Designing a minibinder against a DUF6630 protein

Target, a DUF6630 domain-containing protein from Bacteroidales: MNYKTMLAKVLGEKELMEMNVQTIKDDESLFYKLVDKNFLLIVDWSGEDRQGMLYNFFNNRLQSMLGVQLVVSEDEVYQKYNQEIEEPKRGDFIPFALSYFDKQLEKLGARVVLLDLENDTYNILVAYKKDAKKLKSIKSDFWKLSTLEQKQGRVVISITCPNCKDFACYDMLIEEESNMANEKCEVCGTLFWDENANEVVEMEKTYY

Starting binder, 76 residues: RRFFLEELFEALKSASSQEELHRFAVEAIAYFRENGASPSDEKATEAMLETFEKSDSPEARAQAAVLRLILKVMRR

A model of the two together, with the target as the first chain:
């Protein structure tokens, strides 16, 4: 695997030089060096070790890679979590916070990237926005990298009418599906959703 | 942005299955919600819709349904 090509997407120019990639023996050596240099953050599934851990990591990465800082305060993610999550459960905070910071980073030209080690940790990197999709195409047994999907809370629904075969397509907010009560085929009148907005025909759905 | 619309319309013309039409719709809708659309994008899409609406084929009707949905997204 060419480590330099991968690392150029998640490190600033000076940081890439500091890694001295020619001396790196294997995947685990690279991983722990990234952790040691604070280029990769390990966070337990159950929460931060201390308040501000994620904020400081992302702010430092932005400064090093792009020369910018987060425009939100350290406290804002906790305030939004408490406002938006009515019955928080253990394990809810980190996914929420990562989604929150990914939106902030995207505005500044970066993305949150996760390394999936198939364990109970989040292994977090920051990529340049322009390079983020390229990380998904890297083939490695170890470097299973992905971006967070930025969900818009919407659904596209496609229906081929079972009676007349006419094609219908819809785009809506997920919560608006309840408004589809009594919607039917424009051509033949075959019902697609009943009076309680239950689906009564086969539908293809993509949430985005 | 103009280059994207021409490629979009060529892809739609070749989409014939429900799966192809659905995938096309998802990609186009997500794009225009994220990036917006210019008045020129809207007018070009309206013109293409008229072309499909004049055809009486089931394929053209399905393609028109997708374009109507895209237009609704562009106008928001």
């Amino acid at each position: 695997m060419n480590y330099k090509t991968m690392l150029a997407k998640v490190l600033g120019e000076k940081e890439l030089m500091e890694m001295n990639v020619q001396t790196i023996k294997d995947d685990e050596s690279l991983f722990y060096k990234l952790v040691d240099k604070n280029f990769l953050l390990i966070v337990d599934w159950s929460g931060e070790d201390r308040q501000g851990m994620l904020y400081n990591f992302f702010n430092n990465r932005l400064q090093s890679m792009l020369g910018v800082q987060l425009v939100v305060s350290e406290d804002e993610v906790y305030q939004k979590y408490n406002q938006e999550i009515e019955e928080p459960k253990r394990g809810d905070f980190i996914p929420f916070a990562l989604s929150y910071f990914d939106k902030q980073l995207e505005k500044l030209g970066a993305r949150v990237v996760l390394l999936d080690l198939e364990n109970d940790t989040y292994n977090i990197l920051v990529a340049y926005k322009k390079d983020a999709k390229k990380l998904k195409s890297i083939k490695s047994d170890f470097w299973k990298l992905s971006t967070l999907e930025q969900k818009q809370g919407r659904v596209v629904i496609s229906i081929t009418c079972p009676n007349c075969k006419d094609f219908a397509c819809y785009d809506m907010l997920i919560e608006e599906e309840s408004n589809m009560a009594n919607e039917k085929c424009e051509v033949c009148g075959t019902l697609f959703w009943d009076e309680n907005a239950n689906e009564v025909v086969e539908m293809e759905k993509t949430y985005y | 942005r103009r280059f994207f619309l021409e490629e979009l319309f060529e892809a739609l013309k070749s989409a014939s299955s429900q799966e192809e039409l659905h995938r096309f719709a998802v990609e186009a809708i997500a794009y225009f919600r994220e990036n917006g659309a210019s008045p020129s994008d809207e007018k070009a899409t309206e013109a293409m819709l008229e072309t499909f609406e004049k055809s009486d084929s089931p394929e053209a009707r399905a393609q028109a349904a997708v374009l109507r949905l895209i237009l609704k997204v562009m106008r928001r």

The site lies mainly on the target's strands, where Val156, Phe167, Cys169 and Tyr208 offer nonpolar surface among the charged Arg154, Asp166, Asp171 and Glu204. The binder meets it with helices 2 and 4. Residues numbered above 100 are the target's, and all others named here are the binder's.

Every interface is a computer model, and every effect on binding is predicted from those models, not measured. Each step makes its replacements in the incumbent, the best design so far, and is compared with it.

1. What follows from Q18Y with P58L? Gln18, in helix 2, hydrogen-bonds to Thr160 and Glu204 and rests against Phe167, while Pro58, in helix 4, has no lasting contact. Prediction: The pair is helpful, and both replacements are kept. Tyr18 lies against Thr160 and Phe167 and hydrogen-bonds to the backbone of Lys165, which Leu58 also touches. Added nonpolar contact may outweigh the lost hydrogen bonds, though neither replacement can be credited alone.

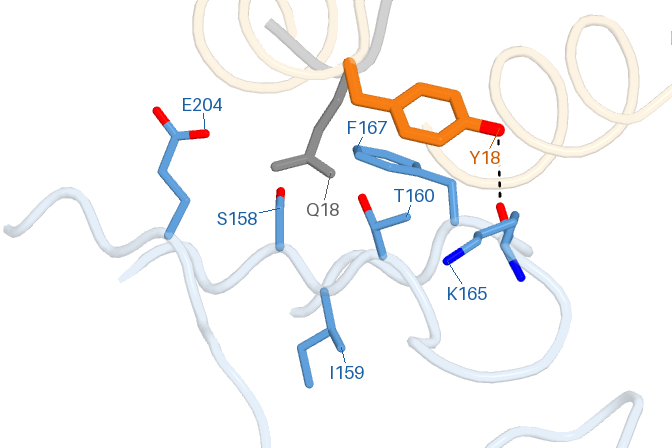
Q18Y, with the old side chain gray, the new one orange, and target residues including Thr160, Lys165 and Phe167 blue. In every panel, a dashed line is a polar contact in that particular model; a bond that most other predictions lack is treated as absent in the text.

2. Val26, in helix 2, touches Val156 and Thr206, and Ala62, in helix 4, touches Phe167. How do V26R and A62Y fare? Prediction: Modelled binding is greatly reduced, and the incumbent stays. The binder cannot be placed reliably, so its new contacts are unknown. Either larger side chain may overfill a close-fitting spot.

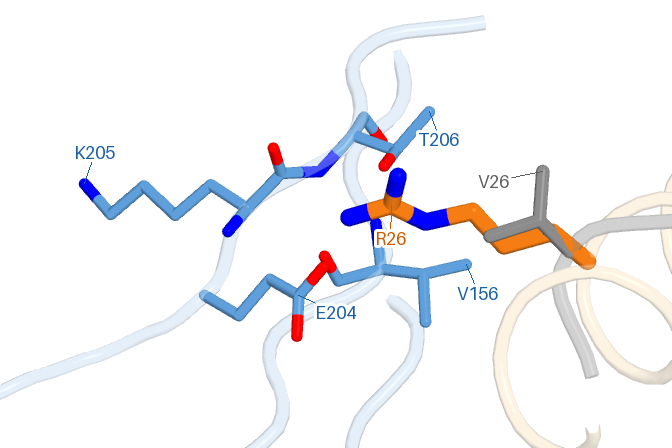
V26R, laid onto the incumbent's pose beside target Val156 and Thr206.

3. In helix 2, Glu19 grazes Glu204 and Glu34 sits near Glu106. What do E19S and E34N do? Prediction: This design is expected to bind better and becomes the incumbent. Ser19 hydrogen-bonds to Glu204, and Asn34 to Gln152, with a backbone hydrogen bond to Lys133 as well. Trading repulsion between acids for neutral hydrogen bonding probably explains the gain.

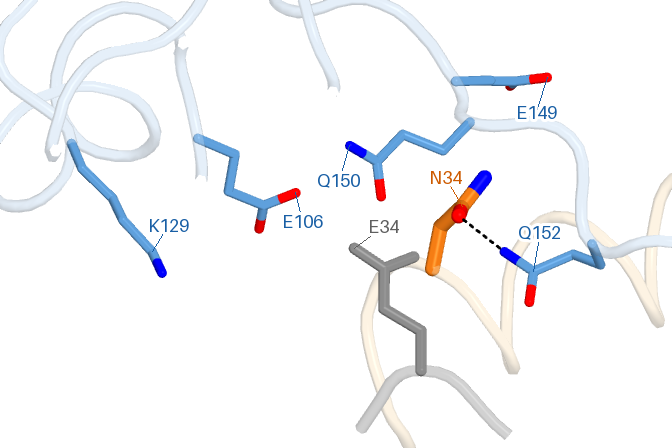
E34N with target Glu106, Glu149 and Gln152.

4. His22, in helix 2, contacts Val156, Ser158, Glu204 and Lys205 and hydrogen-bonds to Ser158 and Thr206. Val26 meets Val156 and Thr206. What comes of H22N with V26M? Prediction: The pair is very harmful and is dropped. No dependable arrangement of the complex emerges. Asparagine may be too short to stand in for the ring, or methionine too long for valine's place.

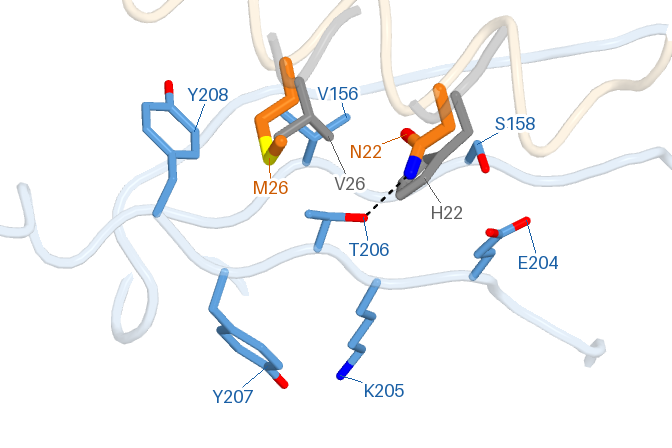
H22N and V26M with target Val156, Ser158 and Thr206.

5. What about L21M and A25I in helix 2, where Leu21 leans on Phe167 and Ala25 just reaches Cys169? Prediction: Computed binding is about unchanged, so the incumbent stands. Met21 stays on Phe167, Ile25 meets Val156 and Cys169, and Arg76 forms a salt bridge with Asp171. Contacts lost by Val26, Ile29 and Ala30 may cancel these gains.

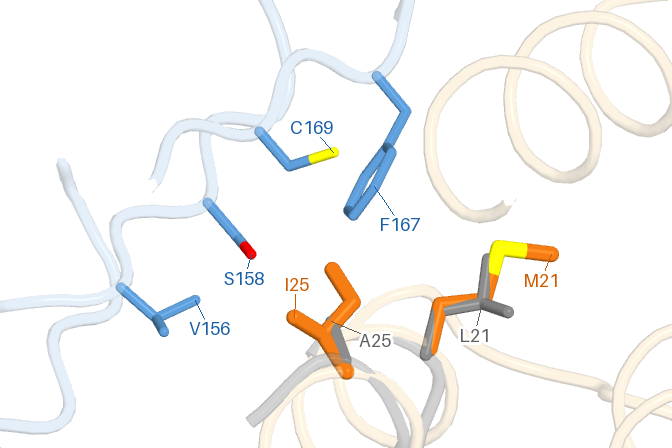
A25I and L21M with target Val156, Phe167 and Cys169.

6. Arg33, in helix 2, forms a salt bridge with Asp171, hydrogen-bonds to Tyr208 and lies against the like-charged Arg154. What if R33I accompanies L21M, beside Phe167? Prediction: The pair is harmless but is not adopted. Ile33 touches Gln152 and Tyr208, and Met21 only brushes Phe167. Arg76 takes over the salt bridge, which may make up for losing Arg33.

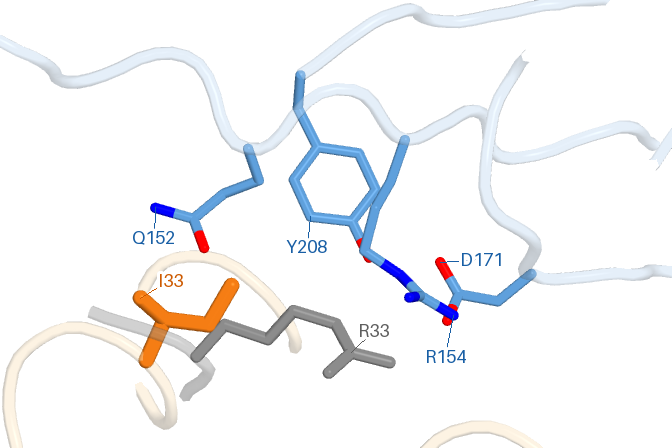
R33I with target Gln152, Arg154, Asp171 and Tyr208.

7. Asp171 pairs with Arg33 and is only skimmed by Val73 of helix 4. How does R33K with V73R compare? Prediction: Modelled binding is essentially unchanged, and the incumbent remains. The binder shifts, Lys33 rests on Tyr208, and Arg73 bonds to both Asp171 and Tyr208. The aspartate seems to accept a partner from either helix.

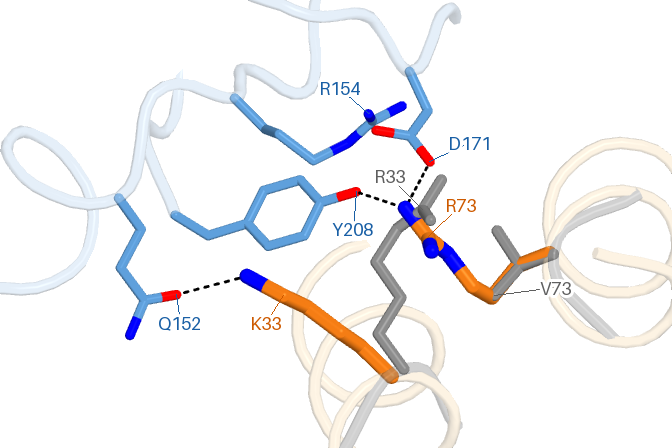
R33K and V73R near target Asp171 and Tyr208, with the old binder laid onto the new pose.

8. In helix 4, Leu58 touches Lys165, while Ala65 and Val66 now scarcely reach Phe167. What is the effect of L58F, A65V and V66L? Prediction: The design is expected to bind worse and is set aside. Phe58 meets Lys165 and Asp166, Val65 meets Phe167, and Leu66 meets Phe167 and Cys169. These added contacts do not explain the loss, although crowding is possible.

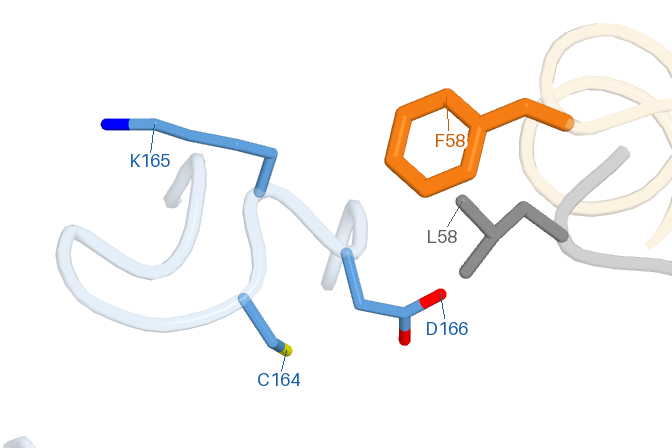
L58F with target Cys164, Lys165 and Asp166.

9. Ala30, in helix 2, sits against Tyr208, and Leu69, in helix 4, against Cys169, Tyr170 and Asp171. What do A30P and L69F bring? Prediction: They are harmful and are not kept. Phe69 adds Val156 to leucine's contacts, but Pro30 leaves Tyr208. Proline lacks the backbone hydrogen-bond donor that a helix uses and may distort it, or the phenylalanine ring may be too bulky.

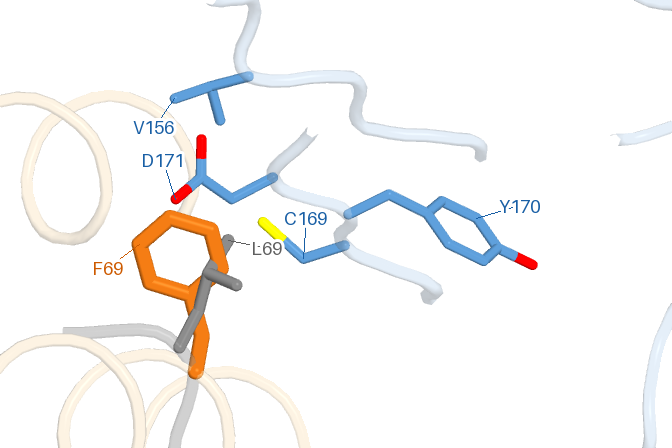
L69F with target Val156, Cys169, Tyr170 and Asp171.

10. Ala25 lightly touches Cys169, and both Ile29 and Arg33 engage Asp171 and Tyr208. How does helix 2 take A25G, I29L and R33K? Prediction: Computed binding is reduced, leaving the incumbent in place. Gly25 loses contact, Leu29 keeps isoleucine's partners, and Lys33 bonds to the backbone of Tyr208 while Arg76 pairs with Asp171. Since R33K is tolerated in step 7, glycine's flexibility or leucine's shape is the likelier cause.

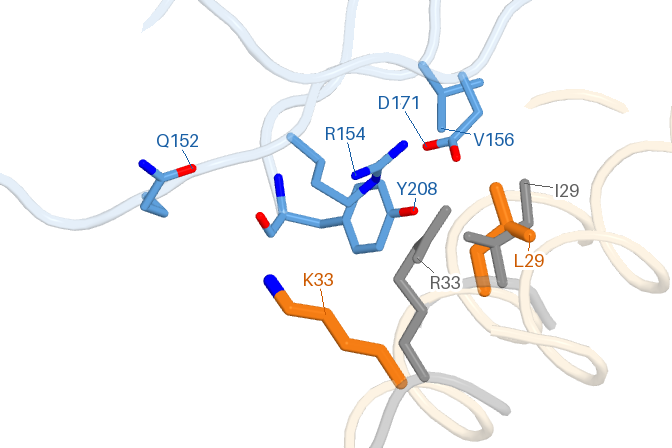
R33K and I29L with target Arg154, Asp171 and Tyr208.

11. What happens with L21W and L69E, given that Leu21 meets Phe167 and Leu69 spans Cys169 to Asp171? Prediction: Together they are harmless, with no change of incumbent. Trp21 stays against Phe167, and Glu69 lies along Cys169 and Tyr170 and hydrogen-bonds to the backbone of Asp171. That bond may offset the one lost between Ser19 and Glu204.

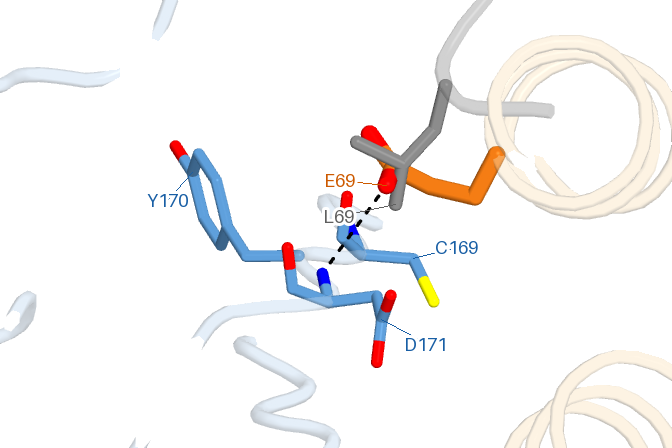
L69E with target Cys169, Tyr170 and Asp171.

12. Tyr18 covers Thr160 and Phe167, and Ile29 touches Asp171 and Tyr208. Where do Y18D and I29K lead? Prediction: The design is expected to bind far worse and is discarded. Asp18 hydrogen-bonds to Thr160 and still touches Phe167. The binder moves, and Lys29 bonds to Asp171 and Tyr208 in place of Arg33. Losing the aromatic ring, or placing charges against nonpolar surface, may cost more than the new bonds return.

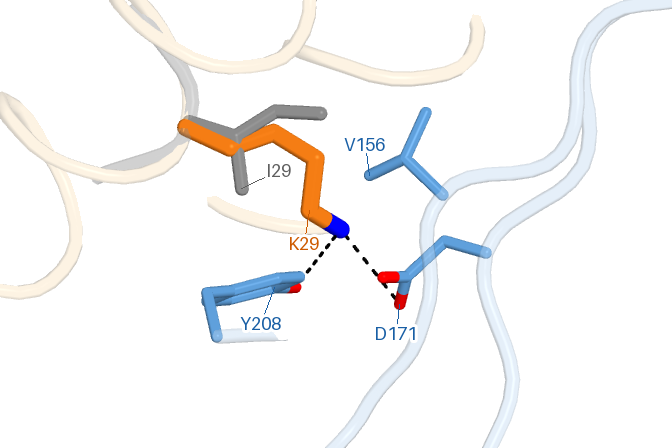
I29K near target Val156, Asp171 and Tyr208, with the old binder laid onto the new pose.

13. With Leu21 on Phe167 and Leu69 on Cys169, Tyr170 and Asp171, what results from L21R and L69F? Prediction: Modelled binding is sharply reduced, and neither is retained. Arg21 still meets Phe167 and Phe69 again reaches Val156, but the binder is displaced and Arg33 loses its salt bridge. Both designs with Phe69 lose ground, which casts suspicion on its bulk, though charge at position 21 may contribute.

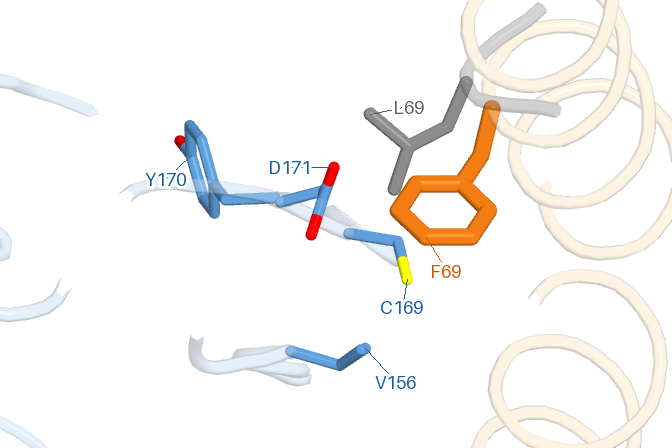
L69F beside target Val156 and Cys169 through Asp171.

14. Ser19 bonds to Glu204, His22 to Ser158 and Thr206, and Arg33 to Asp171 and Tyr208. How do S19A, H22Y and R33Q perform? Prediction: The set is harmful, so the incumbent holds. Ala19 loses contact, Gln33 hydrogen-bonds to Gln152, and Arg76 picks up Asp171. Tyr22 bonds to the backbone of Val156, Glu204 and Thr206, but no longer to Ser158. The original hydrogen bonds at positions 19 and 22 may suit the site better.

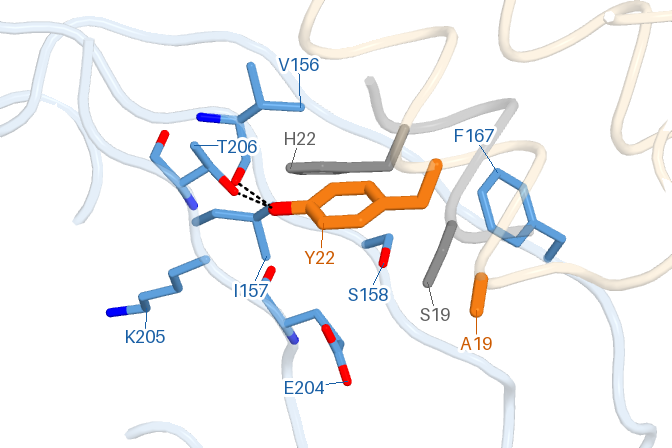
H22Y and S19A with target Val156, Ser158, Glu204 and Thr206.

15. What if Ser19, bonded to Glu204, and Arg33, paired with Asp171, undergo S19R and R33E? Prediction: Computed binding is roughly unchanged, and the pair is not carried forward. In a shifted pose, Arg19 forms a salt bridge with Glu204, while Glu33 hardly reaches Gln152 and Tyr208. The new bridge, with another from Arg76 to Asp171, probably compensates.

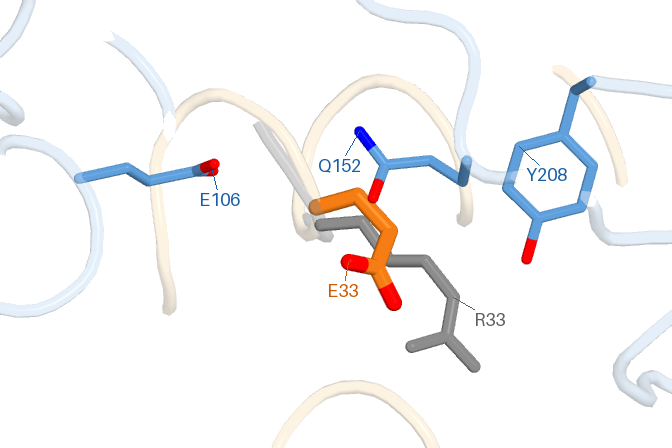
R33E near target Glu106, Gln152 and Tyr208, with the old binder laid onto the new pose.

16. Glu10 and Leu12, in helix 1, make no consistent target contact, while Ile29 touches Asp171 and Tyr208. What do E10A, L12V and I29V yield? Prediction: Modelled binding is improved, and all three enter the incumbent. Val29 keeps only Tyr208, and Ala10 and Val12 remain off the interface. The contacts give no clear explanation. Valine may leave more room around Asp171, or the helix 1 replacements may act through the binder's fold.

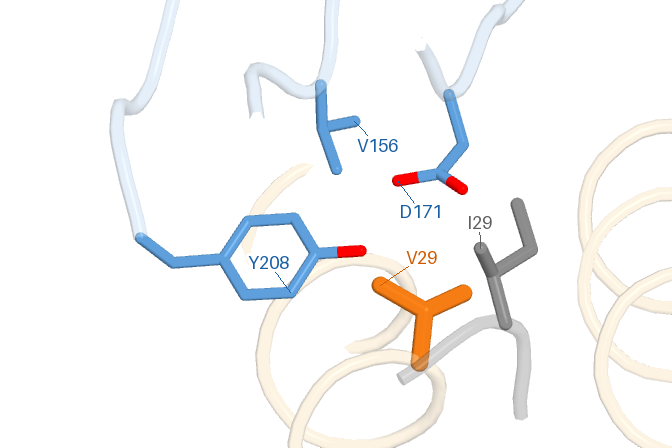
I29V with target Val156, Asp171 and Tyr208.

17. Asn35, in helix 2, has a backbone hydrogen bond to Lys136, and Met48, in helix 3, has no regular target partner. What is the result of N35E with M48Q? Prediction: The replacements are harmless, and the incumbent continues. Glu35 forms a salt bridge with Lys133, and Gln48 gains no contact. One polar interaction seems to be exchanged for another of similar worth.

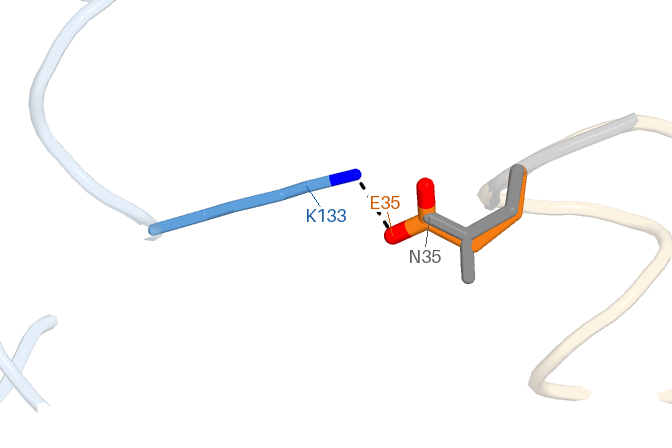
N35E near target Lys133, with the old binder laid onto the new pose.

18. Ala30 rests on Tyr208 and Ala62 on Phe167. How does the binder respond to A30R and A62K? Prediction: It is expected to bind worse, and both are rejected. Arg30 and Lys62 keep the same partners, but the binder repositions, bringing Leu21, Ala65 and Val66 against Phe167. Long, charged side chains probably fit less well where alanine allows a close approach to a ring.

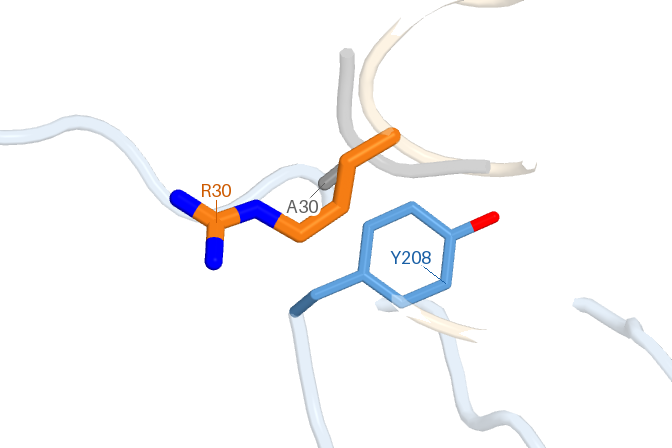
A30R with target Tyr208.

The best design overall comes from step 16. It carries E10A, L12V, Q18Y, E19S, I29V, E34N and P58L, has a confidently modelled interface, and is predicted to bind far better than the starting binder.

Final sequence: RRFFLEELFAAVKSASSYSELHRFAVEAVAYFRNNGASPSDEKATEAMLETFEKSDSLEARAQAAVLRLILKVMRR

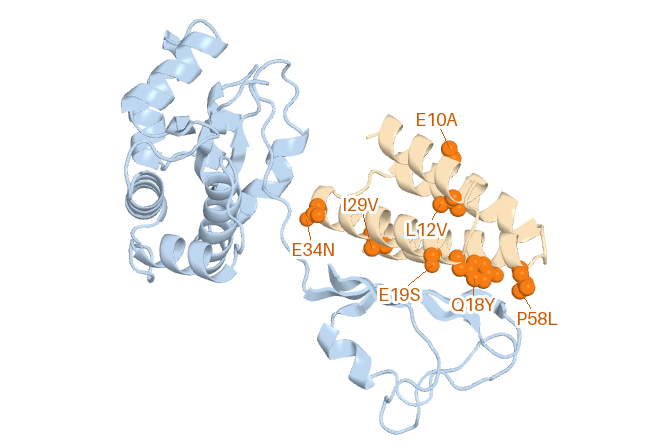
The final complex, with the target pale blue, the binder pale orange, and side chains that differ from the start as orange spheres.

The predictions favor a binder whose helix 2 carries most of the interface, although replacements always come in groups, so preferences at single positions are inferences. They favor tyrosine at 18 over Thr160 and Phe167, histidine at 22 bonded to Ser158 and Thr206, and compact nonpolar side chains at 26, 29 and 30 along Val156, Thr206 and Tyr208. Near the target's glutamates, neutral polar residues at 19 and 34 are preferred to acids. Arg33 supplies a positive partner for Asp171, but appears replaceable when an arginine at 73 or 76 does that job.

On helix 4, the favored design sets Leu58 against Lys165 and Asp166, pairs Arg61 with Asp166 and Glu186, holds Ala62 on Phe167, and lays Leu69 along Cys169 to Asp171. Glutamate at 69 is tolerated, as are methionine and tryptophan at 21 in helix 2. The predictions disfavor combinations that replace His22, enlarge positions 26 or 62, put phenylalanine at 69, add charge at 18, 21, 29 or 30, or bring proline or glycine into helix 2, even when they create new contacts.